# Reshaping a minibinder against a bacterial aspartate kinase

The starting design was a helical minibinder of 90 residues, which laid its first and fourth helices against a loop-rich patch of a bacterial aspartate kinase.

Starting binder: QEKYKYALMMIEEMAKTESGKKALKEFGKAAKKYEDPEEILAEFEKRIKEKFKKNSKAYKDAEMILAALKNLKKNGPEAYEEVKEKAKKL

Target, possibly a single domain of the enzyme: MRRSAGERKLADFLRSGAQNPSPMPPVNDLRQLLQNLCPERNPGTYVFTLVPDTAGIDRTLPVATIREPEGTTLILQQEVADGLGLPYTYRAAWITLRVRSDLAAVGLTAAVATALAAEGISCNVMAGYYHDHLFVEVERGEAALRVLRRLSEGEREG

Folding the sequences together gives this model.
Amino acid sequence: MRRSAGERKLADFLRSGAQNPSPMPPVNDLRQLLQNLCPERNPGTYVFTLVPDTAGIDRTLPVATIREPEGTTLILQQEVADGLGLPYTYRAAWITLRVRSDLAAVGLTAAVATALAAEGISCNVMAGYYHDHLFVEVERGEAALRVLRRLSEGEREG
Amino acid sequence: QEKYKYALMMIEEMAKTESGKKALKEFGKAAKKYEDPEEILAEFEKRIKEKFKKNSKAYKDAEMILAALKNLKKNGPEAYEEVKEKAKKL
């Protein structure tokens, strides 16, 4: 694959005189994303629940929602769900990947999910506008952080 | 007050689906076997594990119905009794 248009090698610059050196091409977008993954566990315990579309839940309470044919999935703090009497079966740790990723980026979600799966950790991934977010079983939150940090450190060391 | 309304709404919406009806039928069978709500819910949980393929959609629906029924029993016992009597007729 050729380098981007306008790129010139440093050696050509030195040989040819006073021209500005060509910018270096990106090394690997996925590799750079993984190197700077910066996983961070958000405080608290979160739950997944489902309400009918007619439930009228205050829309500022969930951290995320998705409309499905069966109703609206809500992700919210456990204390909020308990206060409203919302039933749930899954308790999660919420980990945010601080690296800013393009919504069109390729491979980041797959690499993260694969690394967690290799350690027996199921994750639920949600793309935010700026960041990817992971929800894992609450008891696995610290283990998931360690896996993600090792993944990131492995990319830095080669 | 009305801390049970979302649990009741969830049960009512799930009753409209085939997997939800199947789960409620098993709850009804548990309710025919025992009188004490704690025993009924324990039997229903056992039936979920025996009658539904683990991690299937139907299994997940049944587990959520169990969670909702526990909430209903705790927070709205009259509504729990109505759901129970309806489920026994399925």
């Amino acid at each position: 694959m050729r380098r981007s248009a306008g790129e010139r090698k440093l050696a050509d610059f030195l040989r040819s005189g006073a021209q500005n050196p060509s910018p270096m091409p990106p090394v690997n977008d996925l590799r750079q994303l993984l190197q700077n993954l910066c996983p961070e566990r958000n405080p608290g315990t979160y739950v997944f629940t489902l309400v009918p579309d007619t439930a009228g839940i205050d829309r500022t309470l969930p951290v995320a929602t998705i409309r499905e044919p069966e109703g609206t999935t809500l992700i919210l703090q456990q204390e909020v769900a308990d206060g409203l009497g919302l039933p749930y079966t899954y308790r999660a740790a919420w980990i945010t990947l601080r690296v800013r990723s393009d919504l069109a980026a390729v491979g980041l979600t797959a690499a993260v999910a694969t690394a967690l799966a290799a350690e027996g950790i199921s994750c639920n991934v949600m793309a935010g506008y700026y960041h990817d977010h992971l929800f894992v079983e609450v008891e696995r939150g610290e283990a998931a952080l360690r896996v993600l940090r090792r993944l990131s450190e492995g990319e830095r060391e080669g | 007050q009305e801390k049970y309304k979302y649990a009741l709404m969830m049960i009512e919406e799930m009753a409209k689906t085939e997997s939800g009806k199947k789960a409620l039928k098993e709850f009804g069978k548990a309710a025919k076997k025992y009188e004490d709500p704690e025993e009924i819910l324990a039997e229903f949980e056992k039936r979920i594990k025996e009658k539904f393929k683990k991690n299937s959609k139907a299994y997940k629906d049944a587990e959520m119905i169990l969670a909702a029924l526990k909430n209903l029993k705790k927070n709205g016992p009259e509504a729990y009794e109505e759901v129970k009597e309806k489920a026994k007729k399925l």

On binder helix 1, Tyr6 rested against the target's Ala55, Ile57, Leu84 and Leu86, while Met9, Met10 and Glu13 together covered target Leu50, Pro52, Ala55 and Pro87. From helix 4, Met64 and Ala68 also met target Pro87, and Asn71 hydrogen-bonded to the backbone of target Gly85.

Every verdict on binding came from scoring the interface of a predicted structure, so neither structures nor outcomes were measured. Each round applied changes to the incumbent, the best binder up to that point.

## Round 1

The first change, M64R, replaced a methionine lying against target Pro87 and Tyr88. The variant was less likely to bind, by the model, and was dropped. It had no reliable bound position, but a plausible reading is that a charged group suited this nonpolar contact poorly.

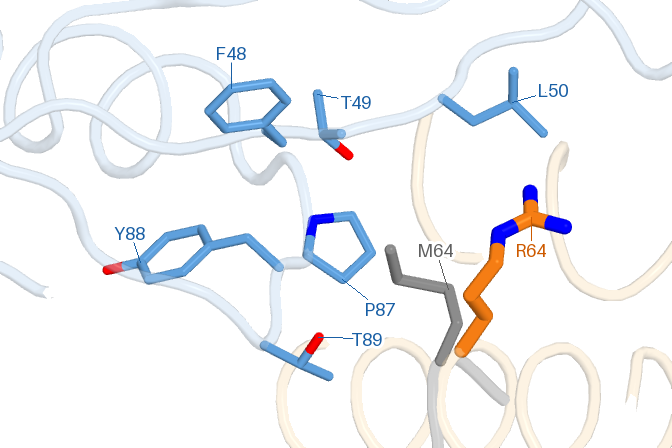
M64R near target Pro87, Tyr88 and Thr89, with the old side chain in gray, the new one in orange and target residues in blue. Throughout, dashed lines are the polar contacts of just the one model drawn; the text goes by what most predictions agree on, which may be fewer bonds.

## Round 2

E63L altered the neighboring glutamate, which only grazed target Thr89. The change was predicted to be neutral, and the starting design stayed. Leucine made the same glancing contact, suggesting that this position lay too far toward the edge for a hydrophobic side chain to add much.

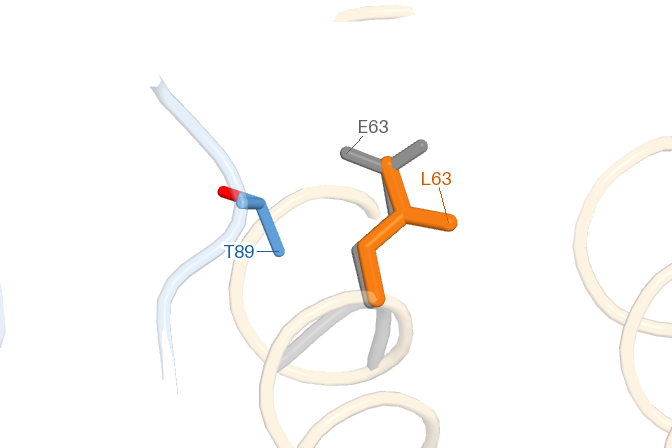
E63L beside target Thr89.

## Round 3

Y6I, A67W and N71K came together. Binder Tyr6 had occupied the patch around target Ile57 and Leu86, Ala67 had skimmed target Pro87 through Thr89, and Asn71 had bonded to target Gly85. The combination was far inferior by the score. With no trustworthy complex to inspect, the blame could not be divided among a lost ring, added bulk and a new charge.

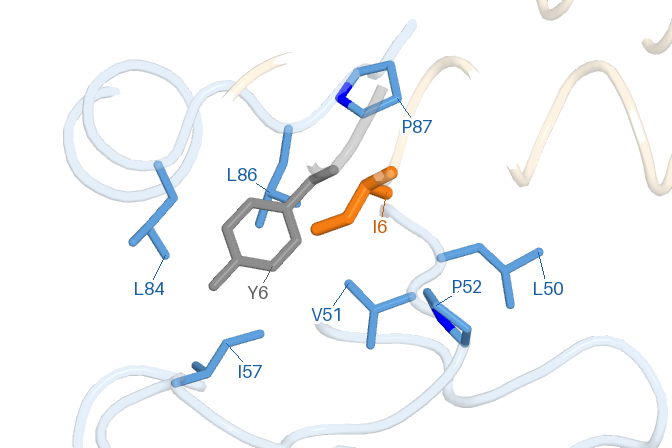
Y6I among target Ile57, Leu84 and Leu86.

## Round 4

Next came A7T, M10F and N71R. The binder's Ala7 had scarcely reached target Gly85 and Pro87, its Met10 had sat against target Leu50 and Pro87, and its Asn71 had held the backbone of target Gly85. These changes were predicted to be beneficial, and all three entered the incumbent.

Binder Thr7 now hydrogen-bonded to that glycine's backbone, and Phe10 kept the methionine's partners. Binder Arg71 formed a salt bridge with target Asp82 and hydrogen bonds to target Tyr88 and the Leu86 backbone. Pairing with the loop's exposed polar groups may have helped, as may a rigid ring against proline, but no single change could claim the gain.

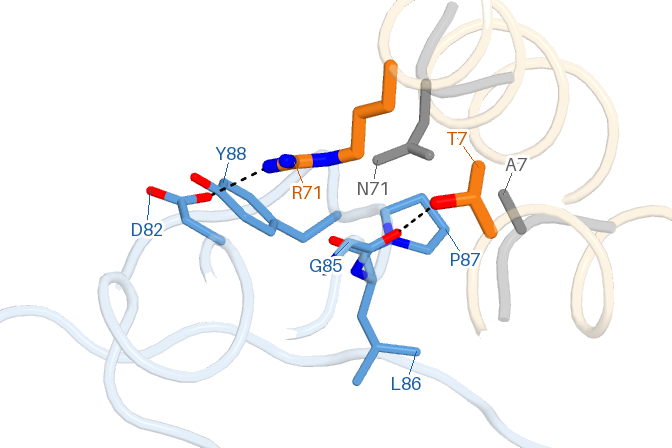
N71R and A7T with target Asp82, Gly85, Leu86 and Tyr88.

## Round 5

F10N exchanged the new phenylalanine, seated on target Leu50 and Pro87, for asparagine. By the model, binding became far less likely, and no dependable arrangement emerged. Leucine and proline side chains offer an amide no hydrogen-bond partner, which probably explains why methionine and phenylalanine were accommodated here and asparagine was not.

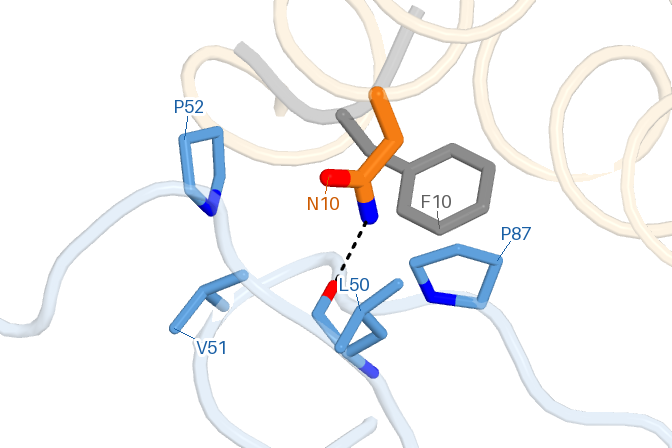
F10N facing target Leu50 and Pro87.

## Round 6

K57Q replaced a helix 4 lysine that had formed a salt bridge with target Glu70. The result was inferior by the score. Glutamine made no lasting contact with the target, presumably because it was shorter and lacked the positive charge that drew lysine to the carboxylate.

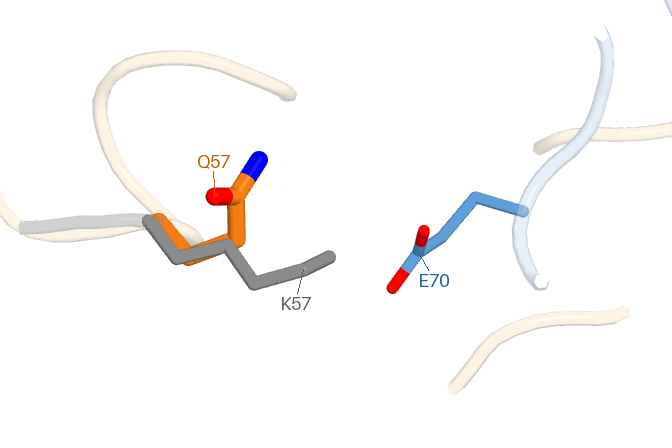
K57Q and target Glu70.

## Round 7

Y6E put glutamate where tyrosine had leaned on target Ala55, Ile57, Leu84 and Leu86. This was predicted to be strongly deleterious, and the binder could not be placed with confidence. The likely cost was twofold: a broad ring was lost, and a carboxylate that prefers water faced a cluster of hydrocarbon side chains.

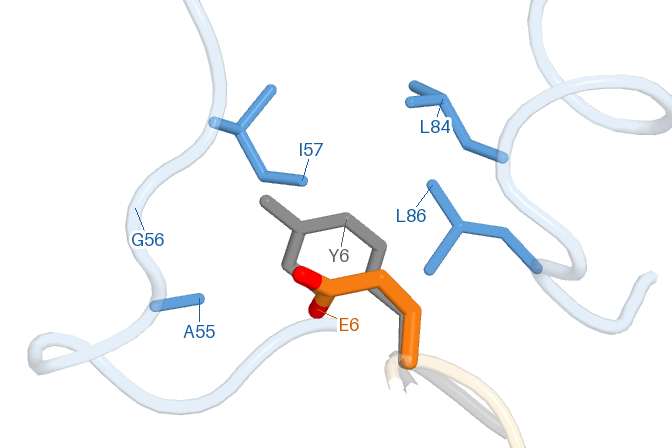
Y6E with target Ala55, Ile57, Leu84 and Leu86.

## Round 8

F10Q was paired with R71N, replacing the ring on target Leu50 and Pro87 and the arginine that bridged to target Asp82. The pair was far inferior by the score, with an uncertain binding mode. Asparagine at binder position 71 had served in the starting design, so round 5 made the amide at position 10 the stronger suspect, although the effects were not separated.

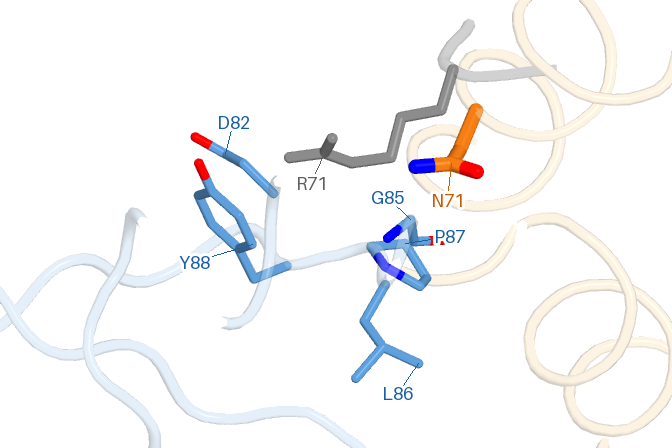
R71N near target Asp82, Gly85 and Tyr88.

## Round 9

M64R was now applied to the round 4 incumbent, whose methionine touched target Pro87, Tyr88 and Thr89. The model rated this variant far less likely to bind and found no convincing fit. As in round 1, the probable difficulty was drawing a charged group out of water onto a largely nonpolar surface.

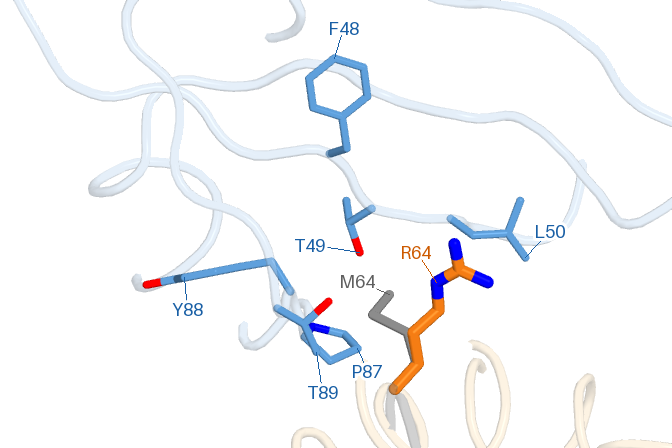
M64R, laid onto the earlier design's pose, near target Pro87, Tyr88 and Thr89.

## Round 10

Y6W, M64V and R71N altered, respectively, the binder's contacts with the target's Ile57 patch, its Pro87 to Thr89 stretch and its Asp82. Together they were predicted to be highly deleterious, and the new contacts could not be read reliably. Tryptophan may have been too large or valine too short, and the arginine's charge was gone as well. The round 4 design remained the incumbent.

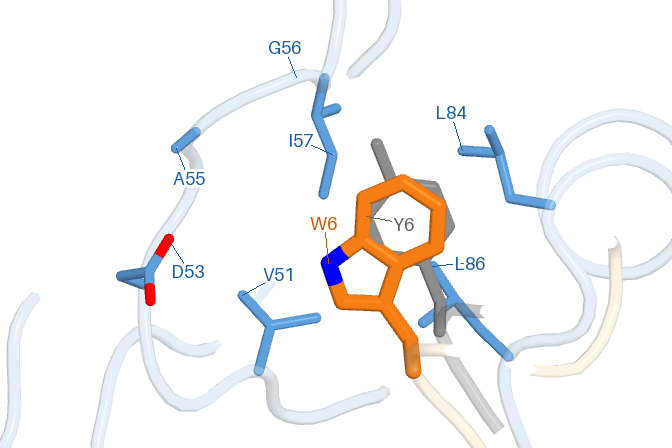
Y6W among target Ala55, Ile57, Leu84 and Leu86.

## Round 11

E13K reversed the charge of a helix 1 residue resting on target Pro52. The variant came out inferior by the score.

Lysine kept that contact and also reached target Glu70. Binder Tyr6 gained a hydrogen bond to the backbone of target Ala55, but both it and binder Met9 stopped packing against that alanine. The lost packing may have outweighed the gains, though the contacts did not settle the matter.

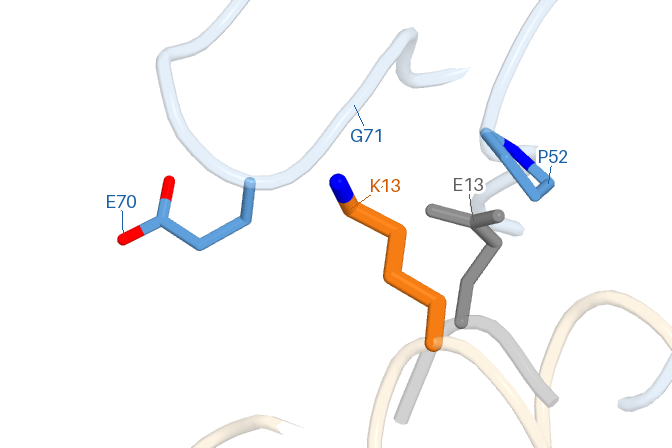
E13K with target Pro52, Glu70 and Gly71.

## Round 12

E13M and R71Y replaced the glutamate on target Pro52 and the arginine linked to target Asp82, Leu86 and Tyr88. This design was far more likely to bind, by the model, and became the incumbent.

Binder Met13 spread across target Leu50, Val51 and Pro52. Binder Tyr71 lay against target Gly85 and hydrogen-bonded to the backbone of target Asp82. Wider nonpolar coverage, a ring over an exposed glycine, or both may have more than repaid the lost salt bridge.

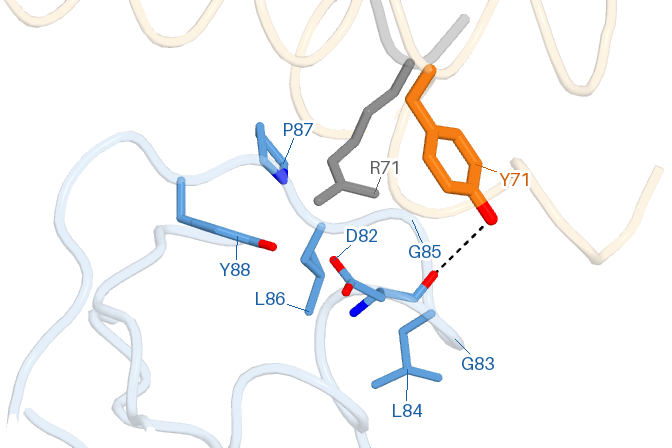
R71Y along the target segment from Asp82 to Tyr88.

## Round 13

This round combined K3D, A68K and Y71H. In the binder, Lys3 had brushed target Leu84 and Gly85 from a loop, Ala68 had sat against target Pro87, and Tyr71 had engaged target Asp82 and Gly85. The set was far inferior by the score and gave no credible complex. A long, charged lysine in alanine's small space was one plausible cause, but either of the other changes could have contributed.

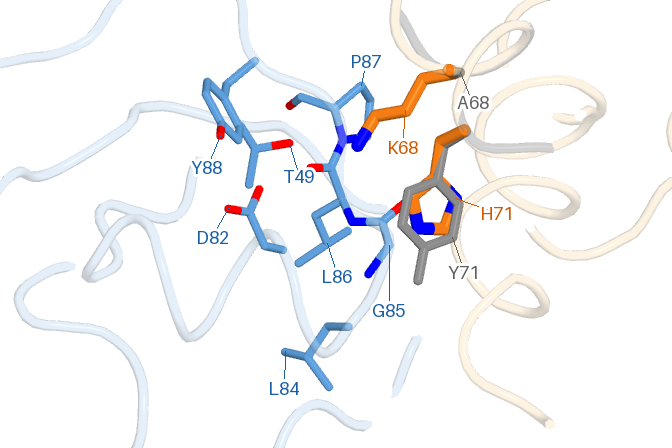
Y71H and A68K, laid onto the earlier design's pose, with target Asp82, Gly85 and Pro87.

## Round 14

M13W enlarged the side chain covering target Leu50, Val51 and Pro52. It was predicted to be beneficial and was carried forward.

Tryptophan retained those partners and extended to target Glu70 and Gly71. Binder Met9, Met64 and Tyr71 gained packing on target Val51, Thr49 and Asp82, respectively. In exchange, binder Tyr6 left target Ala55, Met64 left target Thr89, and Lys57 lost its salt bridge to target Glu70. The broad indole apparently covered enough surface to make the trade worthwhile.

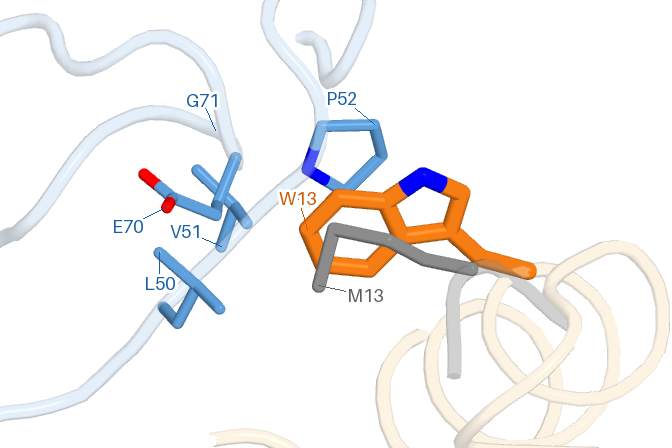
M13W with target Leu50, Val51, Pro52, Glu70 and Gly71.

## Round 15

W13S and M64R replaced that tryptophan and the methionine touching target Thr49, Pro87 and Tyr88. The model judged binding far less likely and left the binder's placement in doubt. Arginine at position 64 had already been unfavorable alone, and serine was probably too small to cover what the indole had.

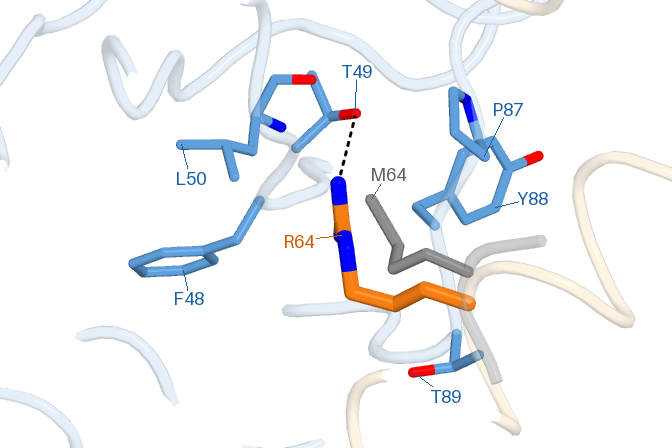
M64R beside target Thr49, Pro87 and Tyr88.

## Round 16

W13R and A68I changed the ring spanning target Pro52 and Glu70 and the alanine against target Pro87. The prediction was strongly deleterious, with no well-defined complex. Arginine may have suited the nonpolar surface poorly, and branched isoleucine may have crowded the proline, but neither was tested alone.

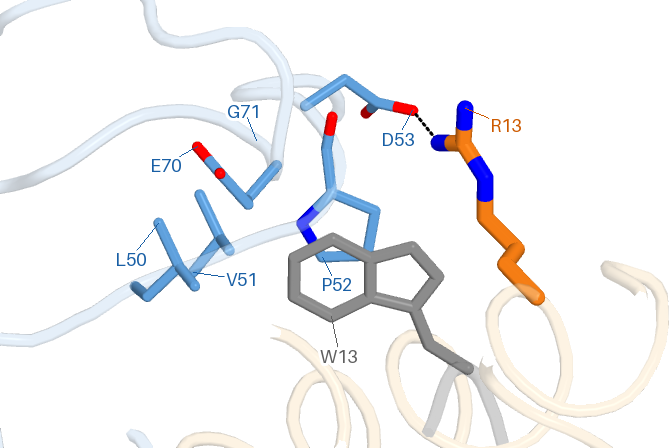
W13R near target Leu50, Pro52 and Glu70.

## Round 17

W13E came with Y80F. The tryptophan had covered target Leu50 through Pro52, Glu70 and Gly71, whereas binder Tyr80, on helix 5, had no consistent target partner. By the score, the variant was far inferior.

Binder Glu13 touched only target Pro52, and Phe80 stayed out of the interface. Binder Met9 also lost target Val51 and Pro52, and Met64 lost target Thr49. This shrinking footprint pointed toward position 13, although an indirect effect of Y80F could not be excluded.

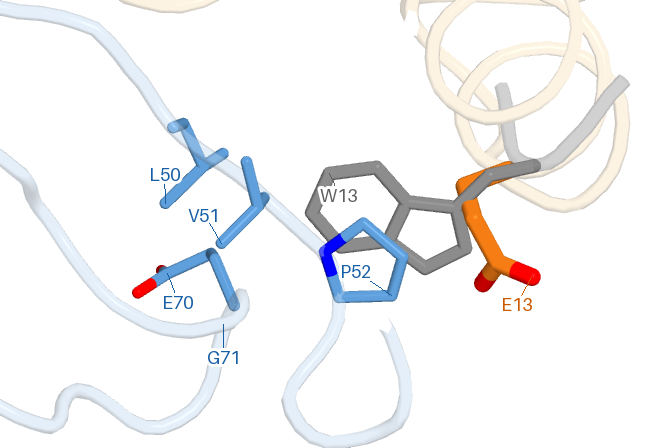
W13E with target Leo50-neighboring Val51, Pro52 and Glu70.

## Round 18

M9Y and A67I enlarged a methionine lying on target Val51, Pro52 and Ala55 and an alanine touching target Pro87. The design was far less likely to bind, by the model, and was set aside.

Binder Tyr9 hydrogen-bonded to target Asp53 but kept only Pro52 of its former partners, while Ile67 stayed on target Pro87. Binder Tyr6 gained packing and a backbone hydrogen bond at target Gly56, but Met64 and Tyr71 lost their packing on target Thr49 and Asp82. The added bulk may have shifted the binder, costing more than the new hydrogen bonds returned.

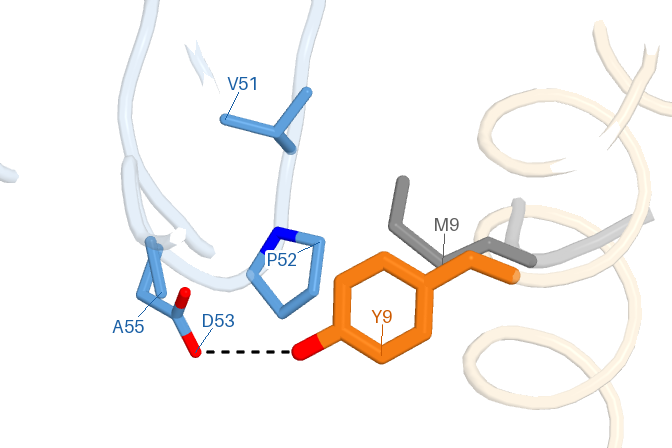
M9Y beside target Val51, Pro52, Asp53 and Ala55.

## What this target wants from a binder

The best design was the incumbent from round 14. It carried A7T, M10F, E13W and N71Y relative to the start, and was far superior to it by the score, with a confidently predicted interface.

Final binder: QEKYKYTLMFIEWMAKTESGKKALKEFGKAAKKYEDPEEILAEFEKRIKEKFKKNSKAYKDAEMILAALKYLKKNGPEAYEEVKEKAKKL

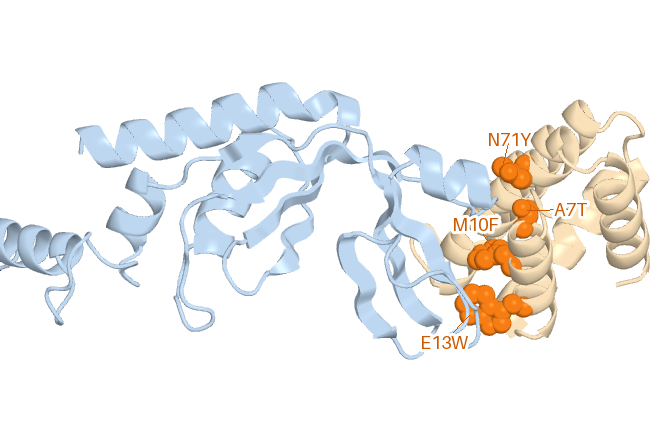
The final complex, with the target in pale blue, the binder in pale orange and the side chains that differ from the start as orange spheres.

The predictions favored a broad nonpolar face on binder helix 1: Tyr6 on target Ile57, Leu84 and Leu86, Met9 around target Pro52, and Phe10 on target Leu50 and Pro87. At position 13 they preferred tryptophan even to methionine, its ring reaching from target Leu50 across to Glu70.

On helix 4, they favored flexible, uncharged Met64 and small Ala67 and Ala68 around target Pro87, with positive Lys57 near target Glu70. The binder's Thr7 and Tyr71 supplied hydrogen bonds to the target backbone at Gly85 and Asp82. Support for positions 7, 9, 67, 68 and 71 was less direct, since they changed only in combinations.

The clearest things to avoid, by these predictions, were a negative charge at position 6, a polar amide at 10, and a positive charge at 13 or 64. The favored binder covered the target's nonpolar side chains closely and offered hydroxyl groups where the target's backbone lay open.